Edits to a helical minibinder against a DUF4365 domain-containing protein

The target is a DUF4365 domain-containing protein from Methylobacteriaceae, possibly represented here by a single domain. The site is a largely helical surface, bordered by loops and a strand, where methionines and other nonpolar residues lie among charged ones. The 67-residue binder meets it with two helices.

Target sequence: MAARSALIGKAGEMMVAAELMRRGVEVAQPHSDVGVDLLAYRLEPASTVPSRIVPVQVKSASNVAFNFHKSWLRKSTNLVLVWRLEATPKFYVFDSLARIEEALGATFSASKFWAENGVYAVTNPGAAVLERMTPYRNRWDRIIGQL

Starting binder sequence: MKSLRKKLRRWVDEVVKQRVKTFRARHGGHLNPKAIHKFVHKVRKRFRRLFAELMRLLEELQKSKKH

Modelled complex:
Amino acid sequence: MAARSALIGKAGEMMVAAELMRRGVEVAQPHSDVGVDLLAYRLEPASTVPSRIVPVQVKSASNVAFNFHKSWLRKSTNLVLVWRLEATPKFYVFDSLARIEEALGATFSASKFWAENGVYAVTNPGAAVLERMTPYRNRWDRIIGQL
Amino acid sequence: MKSLRKKLRRWVDEVVKQRVKTFRARHGGHLNPKAIHKFVHKVRKRFRRLFAELMRLLEELQKSKKH
Repeated sequence: MAARSALIGKAGEMMVAAELMRRGVEVAQPHSDVGVDLLAYRLEPASTVPSRIVPVQVKSASNVAFNFHKSWLRKSTNLVLVWRLEATPKFYVFDSLARIEEALGATFSASKFWAENGVYAVTNPGAAVLERMTPYRNRWDRIIGQL
Repeated sequence: MKSLRKKLRRWVDEVVKQRVKTFRARHGGHLNPKAIHKFVHKVRKRFRRLFAELMRLLEELQKSKKH
């Protein structure tokens, strides 16, 4: 049902926000869909205006799935994938398109759809792809380090 | 679900710690104890509500999966 995918997305965003907040980062959520799910920032003690704000996109799935668009990664937007959301959620953090290509390079280069349309959509990728994801597991430092 | 609930409860405590650090820094360090206690209570209450909502969403997902 359409409501189910919205619930998965919202739950994933709340989980990512929680992971960042417990690490000392403030998180805001835009009310409208402007291509960014979360804004991460720190407030300096003497200011109500953050000096640095980094955008974060969250992609969540109840299984293991990719659904990437090249166009939104070009904005230096951080990406967090949340897999197995309804079981034991796993988080993978990428701070740029280059990191995603580094993790998935051969898979991307083998995908004509990525080359032609800038979209990569795969459910249950093979073990080699999963292994390449390991260095990005729980890399909250990649986001926090930009602040 | 049980391990996630445990994790979320611990996260409230961790968020409170971080927010108290920011609160003290914003007000020049050691504030009167009543102000700190009131702030802690407010933060804890808010994040308990947020995480309760997350748990409700996950429970709703489990129900929708069955049927």

Every structure and binding outcome described here is computed, and none comes from experiment. Each mutant is built from, and compared with, the parent sequence, meaning the best design so far. All edits are to the binder.

(1) The edit p.Leu61Phe replaces a helix 2 leucine that lies against target Arg4, Leu7, Ile8 and Glu86 and forms a backbone hydrogen bond to Arg4. Modeling suggests that the binder loses much of its affinity. No reliable pose emerges, so new contacts cannot be assigned. A rigid ring may fit poorly here in this parent.

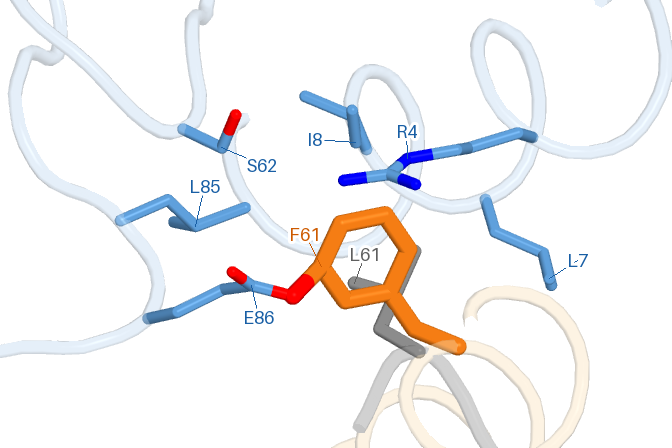
Close-up of p.Leu61Phe near target Arg4, Leu7, Ile8 and Glu86, with the old side chain gray, the new one orange and target residues blue. Dashes in these pictures mark polar contacts in a single prediction; the text goes by what most predictions agree on, which may be fewer bonds.

(2) In helix 1, p.Arg26Ala removes an arginine that rests on target Pro45 and hydrogen-bonds to the backbone of target Ser47. The model suggests that affinity stays about where it was. Alanine still touches Pro45, and the lost hydrogen bond apparently contributes little.

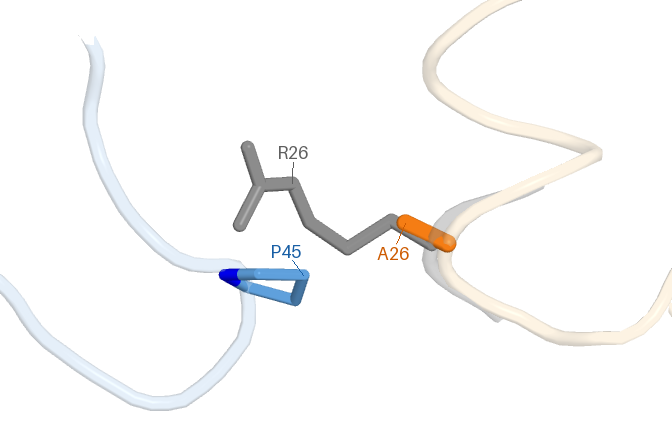
The p.Arg26Ala edit beside target Pro45, with the old binder superposed on the new pose.

(3) The edits p.Glu53Ser and p.Glu60Asp shorten helix 2 glutamates that contact target Met14 and Leu7, respectively. The mutant is predicted to underperform the parent sequence. Its pose is uncertain. Shorter side chains may cover these nonpolar residues less well, and both replacements favor helices less than glutamate, but their effects cannot be separated.

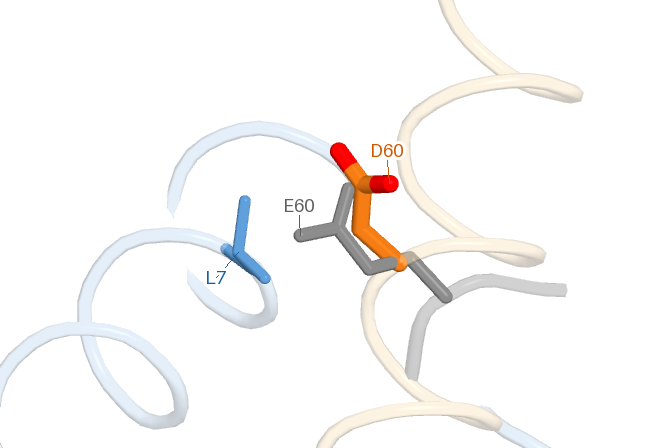
The p.Glu60Asp edit beside target Leu7.

(4) With p.Leu61Tyr, a phenol replaces the leucine seated among target Arg4, Leu7, Ile8 and Glu86. Relative to the parent sequence, predicted binding is impaired, though less severely than with phenylalanine. Again the model finds no dependable pose, consistent with this parent accommodating a ring poorly.

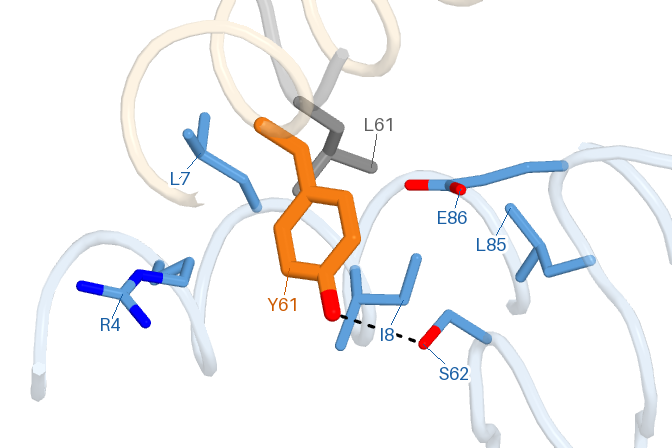
The p.Leu61Tyr edit among target Arg4, Leu7, Ile8 and Glu86.

(5) The edit p.Arg26His changes the arginine that reaches target Pro45 and the Ser47 backbone. Modeling suggests that the binder retains its affinity. Like alanine, histidine keeps the proline contact without the hydrogen bond, so this position appears permissive.

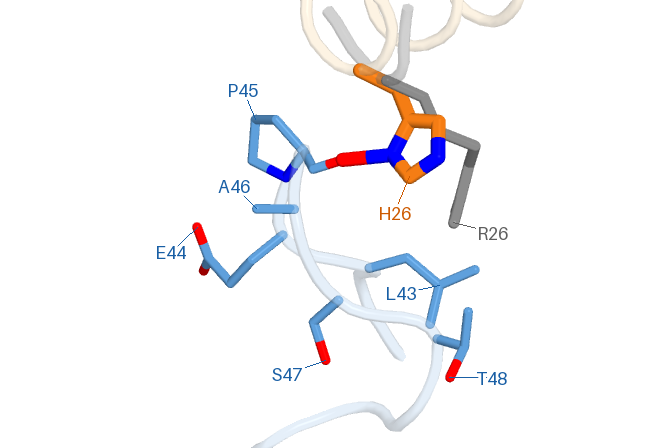
The p.Arg26His edit beside the target loop containing Pro45 and Ser47.

(6) Near the end of helix 2, p.Ser64Tyr replaces a serine hydrogen-bonded to target Arg4. The model leaves affinity roughly unchanged. Tyrosine lies against target Arg4 and Leu7, but the hydrogen bonds to Arg4 from both this position and the binder's Leu61 backbone disappear. The added packing may simply offset them.

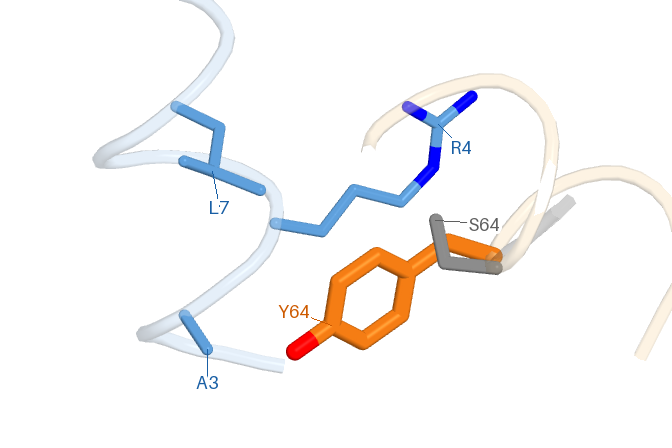
The p.Ser64Tyr edit near target Ala3, Arg4 and Leu7.

(7) The edit p.Leu61Glu puts a negative charge where leucine contacts target Arg4, Leu7, Ile8 and Glu86. This mutant is predicted to fall far short of the parent sequence. No trustworthy pose is obtained. Despite the nearby arginine, a carboxylate is probably costly to bury against Leu7 and Ile8.

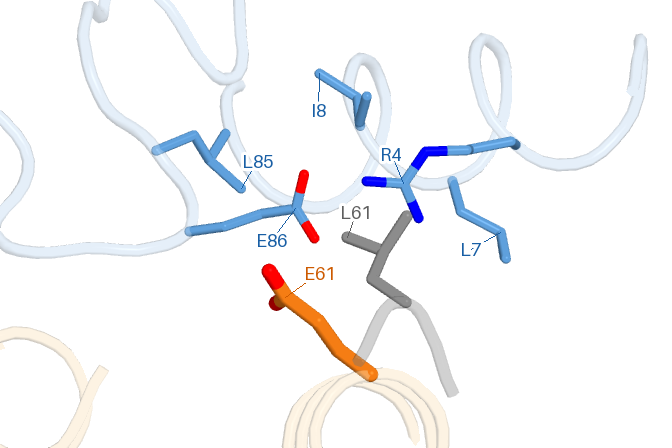
The p.Leu61Glu mutant superposed on the parent's pose, near target Arg4, Leu7, Ile8 and Glu86.

(8) The edit p.Leu61Lys puts a positive charge among the same target residues. Predicted binding is severely impaired, and the pose is again unresolved. That both charges fare so poorly suggests a need for nonpolar packing at this position.

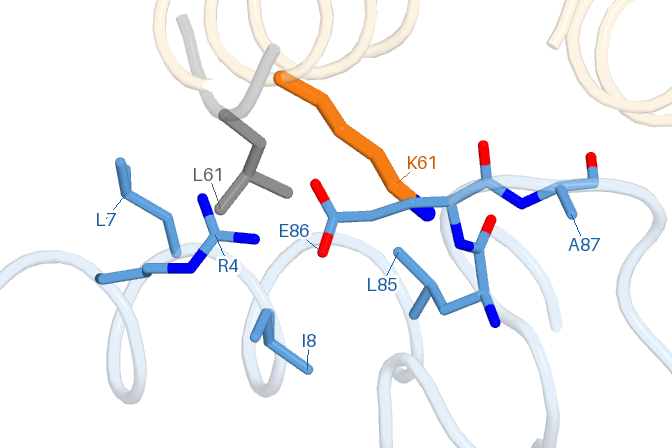
The p.Leu61Lys mutant superposed on the parent's pose, near target Arg4, Leu7, Ile8 and Glu86.

(9) In helix 2, p.Leu50Phe enlarges a leucine that only grazes target Met14. Modeling suggests a large gain in affinity. The ring sits against both Met14 and Met21 of the target, probably filling space that leucine leaves open. Flexible, polarizable methionine side chains generally make good partners for aromatic rings. This mutant becomes the parent sequence.

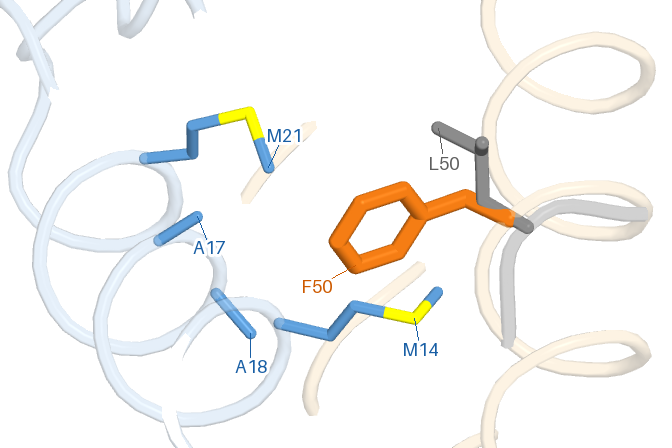
The p.Leu50Phe edit near target Met14, Ala17, Ala18 and Met21.

(10) The edit p.Leu61Tyr, now alongside Phe50, again replaces the leucine touching target Arg4, Leu7, Ile8 and Glu86. The model puts affinity about level with that of the parent sequence. Tyrosine contacts the same residues but lacks the backbone hydrogen bond. Binder Leu58 shifts from target Met15 to Ala11 and Leu85, and binder Arg19 gains packing against target Glu26. Phe50 may anchor the binder well enough to absorb an edit that the starting design could not. Leu61 is kept.

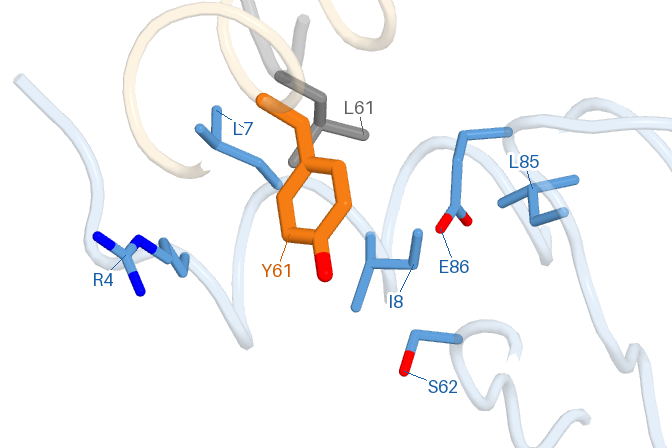
The p.Leu61Tyr edit in the Phe50 background, among target Arg4, Leu7, Ile8 and Glu86.

(11) The edits p.Glu14Lys and p.Glu60Ala replace a helix 1 glutamate that packs and forms a salt bridge with target Arg22, and the glutamate lying against target Leu7. The mutant is predicted to underperform the parent sequence. Lysine brings a like charge close to Arg22, and alanine scarcely reaches Leu7. Binder Val15 loses contact with target Met21, while binder Gln18 trades packing on target Gly24 for a hydrogen bond to its backbone. Repulsion and reduced packing are both plausible causes, and neither edit is tested alone.

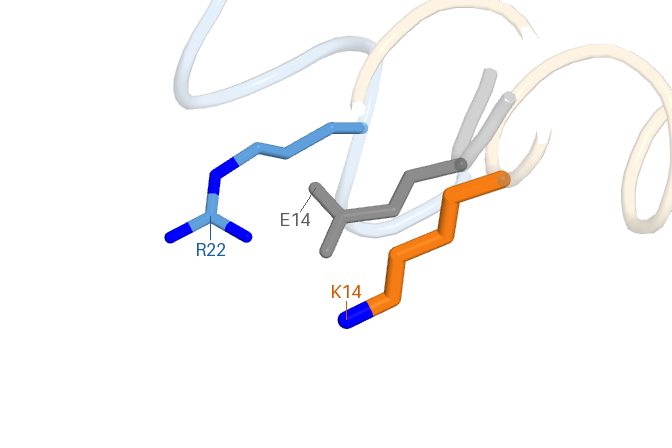
The p.Glu14Lys edit beside target Arg22.

(12) The edits p.Glu14Arg and p.Glu60Pro alter the same partners of target Arg22 and Leu7. Predicted binding is greatly impaired, and the model cannot place the binder with confidence. Arginine would be expected to repel Arg22 and proline to disrupt helix 2, so either or both may be responsible.

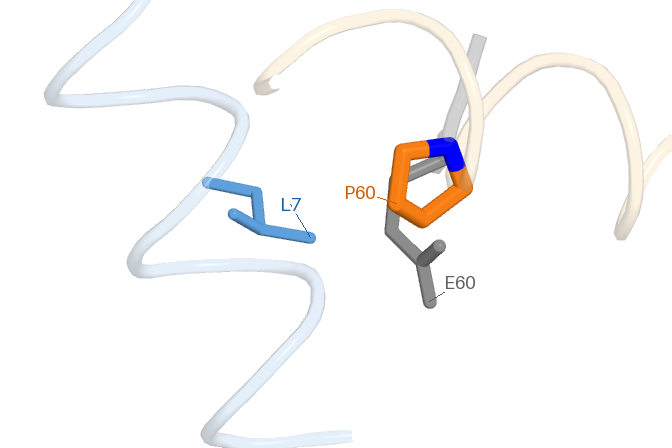
The p.Glu60Pro edit beside target Leu7.

(13) In helix 1, p.Val15Ile lengthens a valine that touches target Met21 and Arg22. Modeling suggests that the binder gains affinity. Isoleucine keeps both contacts, and binder Arg19 acquires a hydrogen bond to the backbone of target Val25. Binder Glu14 and Gln18 lose packing against target Arg22 and Arg23, respectively. The extra carbon may give a snugger fit and settle the helix slightly differently. This mutant becomes the parent sequence.

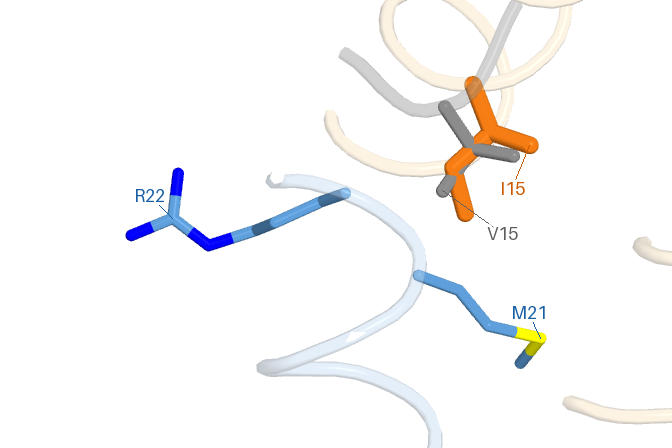
The p.Val15Ile edit beside target Met21 and Arg22.

(14) The edit p.Thr22Gln replaces a helix 1 threonine that has no consistent contact with the target. The model suggests that affinity remains about where it was. Glutamine just brushes target Gly24, and binder Arg19 gains a hydrogen bond to the backbone of target Met21. These additions seem to count for little, and the parent sequence is kept.

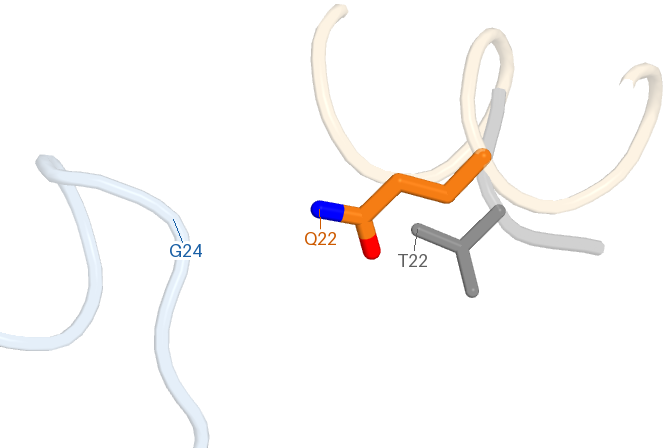
The p.Thr22Gln edit near target Gly24.

(15) Near the C terminus, p.Lys65Asn replaces a lysine that only lightly contacts target Arg4 and Glu86 in this parent. The mutant is predicted to perform like the parent sequence, which is kept. Asparagine hydrogen-bonds to both residues, but such bonds at a helix end probably gain little over bonds to water.

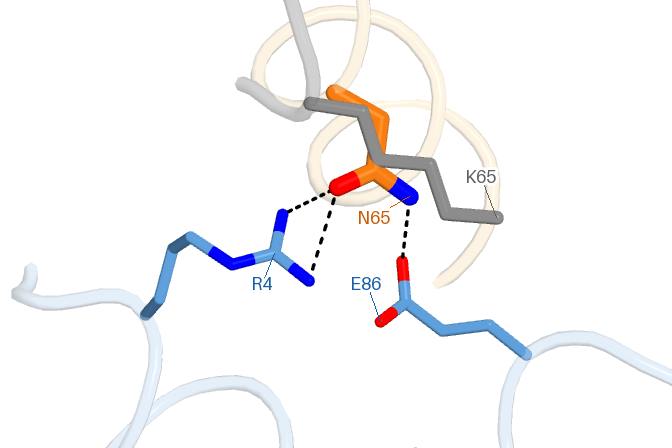
The p.Lys65Asn edit near target Arg4 and Glu86.

(16) The edits p.Thr22Gln and p.Leu58Tyr replace the threonine without a steady partner and a helix 2 leucine that lies against target Met15. Predicted binding is improved over the parent sequence. Tyrosine keeps the Met15 contact, packs against target Leu85 and hydrogen-bonds to its backbone. Glutamine bonds to the backbone of target Gly24. Binder Arg19 again bonds to the target Met21 backbone, while binder Ala25 loses contact with target Pro45. Because p.Thr22Gln alone is neutral, tyrosine is the likelier source of the gain, although the edits may cooperate. Both are kept.

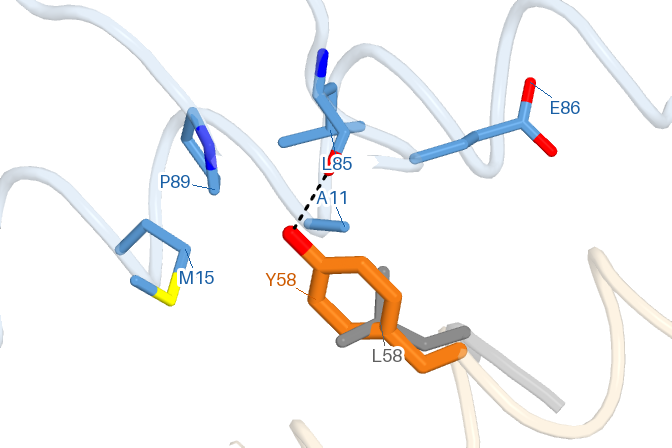
The p.Leu58Tyr edit near target Ala11, Met15, Leu85, Glu86 and Pro89.

The best design overall is mutant 16, carrying p.Val15Ile, p.Thr22Gln, p.Leu50Phe and p.Leu58Tyr. It is predicted to bind far better than the starting design, with a confidently modeled interface.

Final binder sequence: MKSLRKKLRRWVDEIVKQRVKQFRARHGGHLNPKAIHKFVHKVRKRFRRFFAELMRLYEELQKSKKH

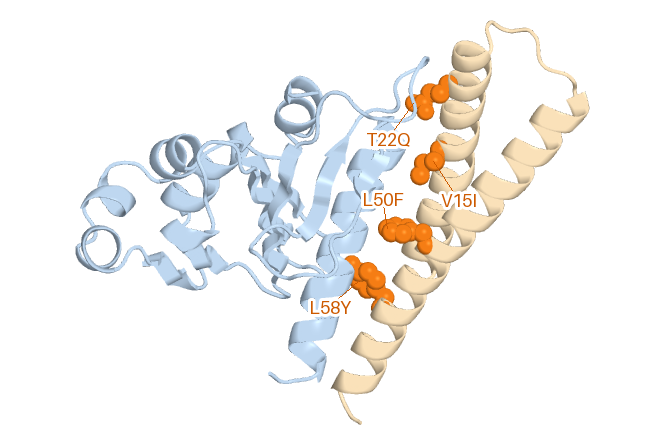
The final complex, with the target pale blue, the binder pale orange and side chains that differ from the start as orange spheres.

The predictions favor close nonpolar coverage of the target's helical surface. On the binder, this means phenylalanine at 50 against target Met14 and Met21, isoleucine at 15 against target Met21 and Arg22, and leucine at 61 against target Leu7 and Ile8. Tyrosine at 58, tested only with Gln22, appears well suited to span target Met15 and the Leu85 loop. Binder Trp11, Phe47, Phe51, Leu54 and Leu57 extend this packing, and Gln18 and Arg19 bond to the target backbone, but none of these is varied.

On the evidence of paired edits, the predictions also favor keeping binder Glu14 opposite target Arg22, and Glu53 and Glu60 over target Met14 and Leu7. Binder positions 22, 26, 64 and 65 tolerate the replacements tried, with no clear gain from any alone. The features to avoid are a charge at 61 and, less certainly, a positive charge at 14 or proline within helix 2. A ring at 61 offers no predicted advantage and is tolerated only as tyrosine, once Phe50 is present.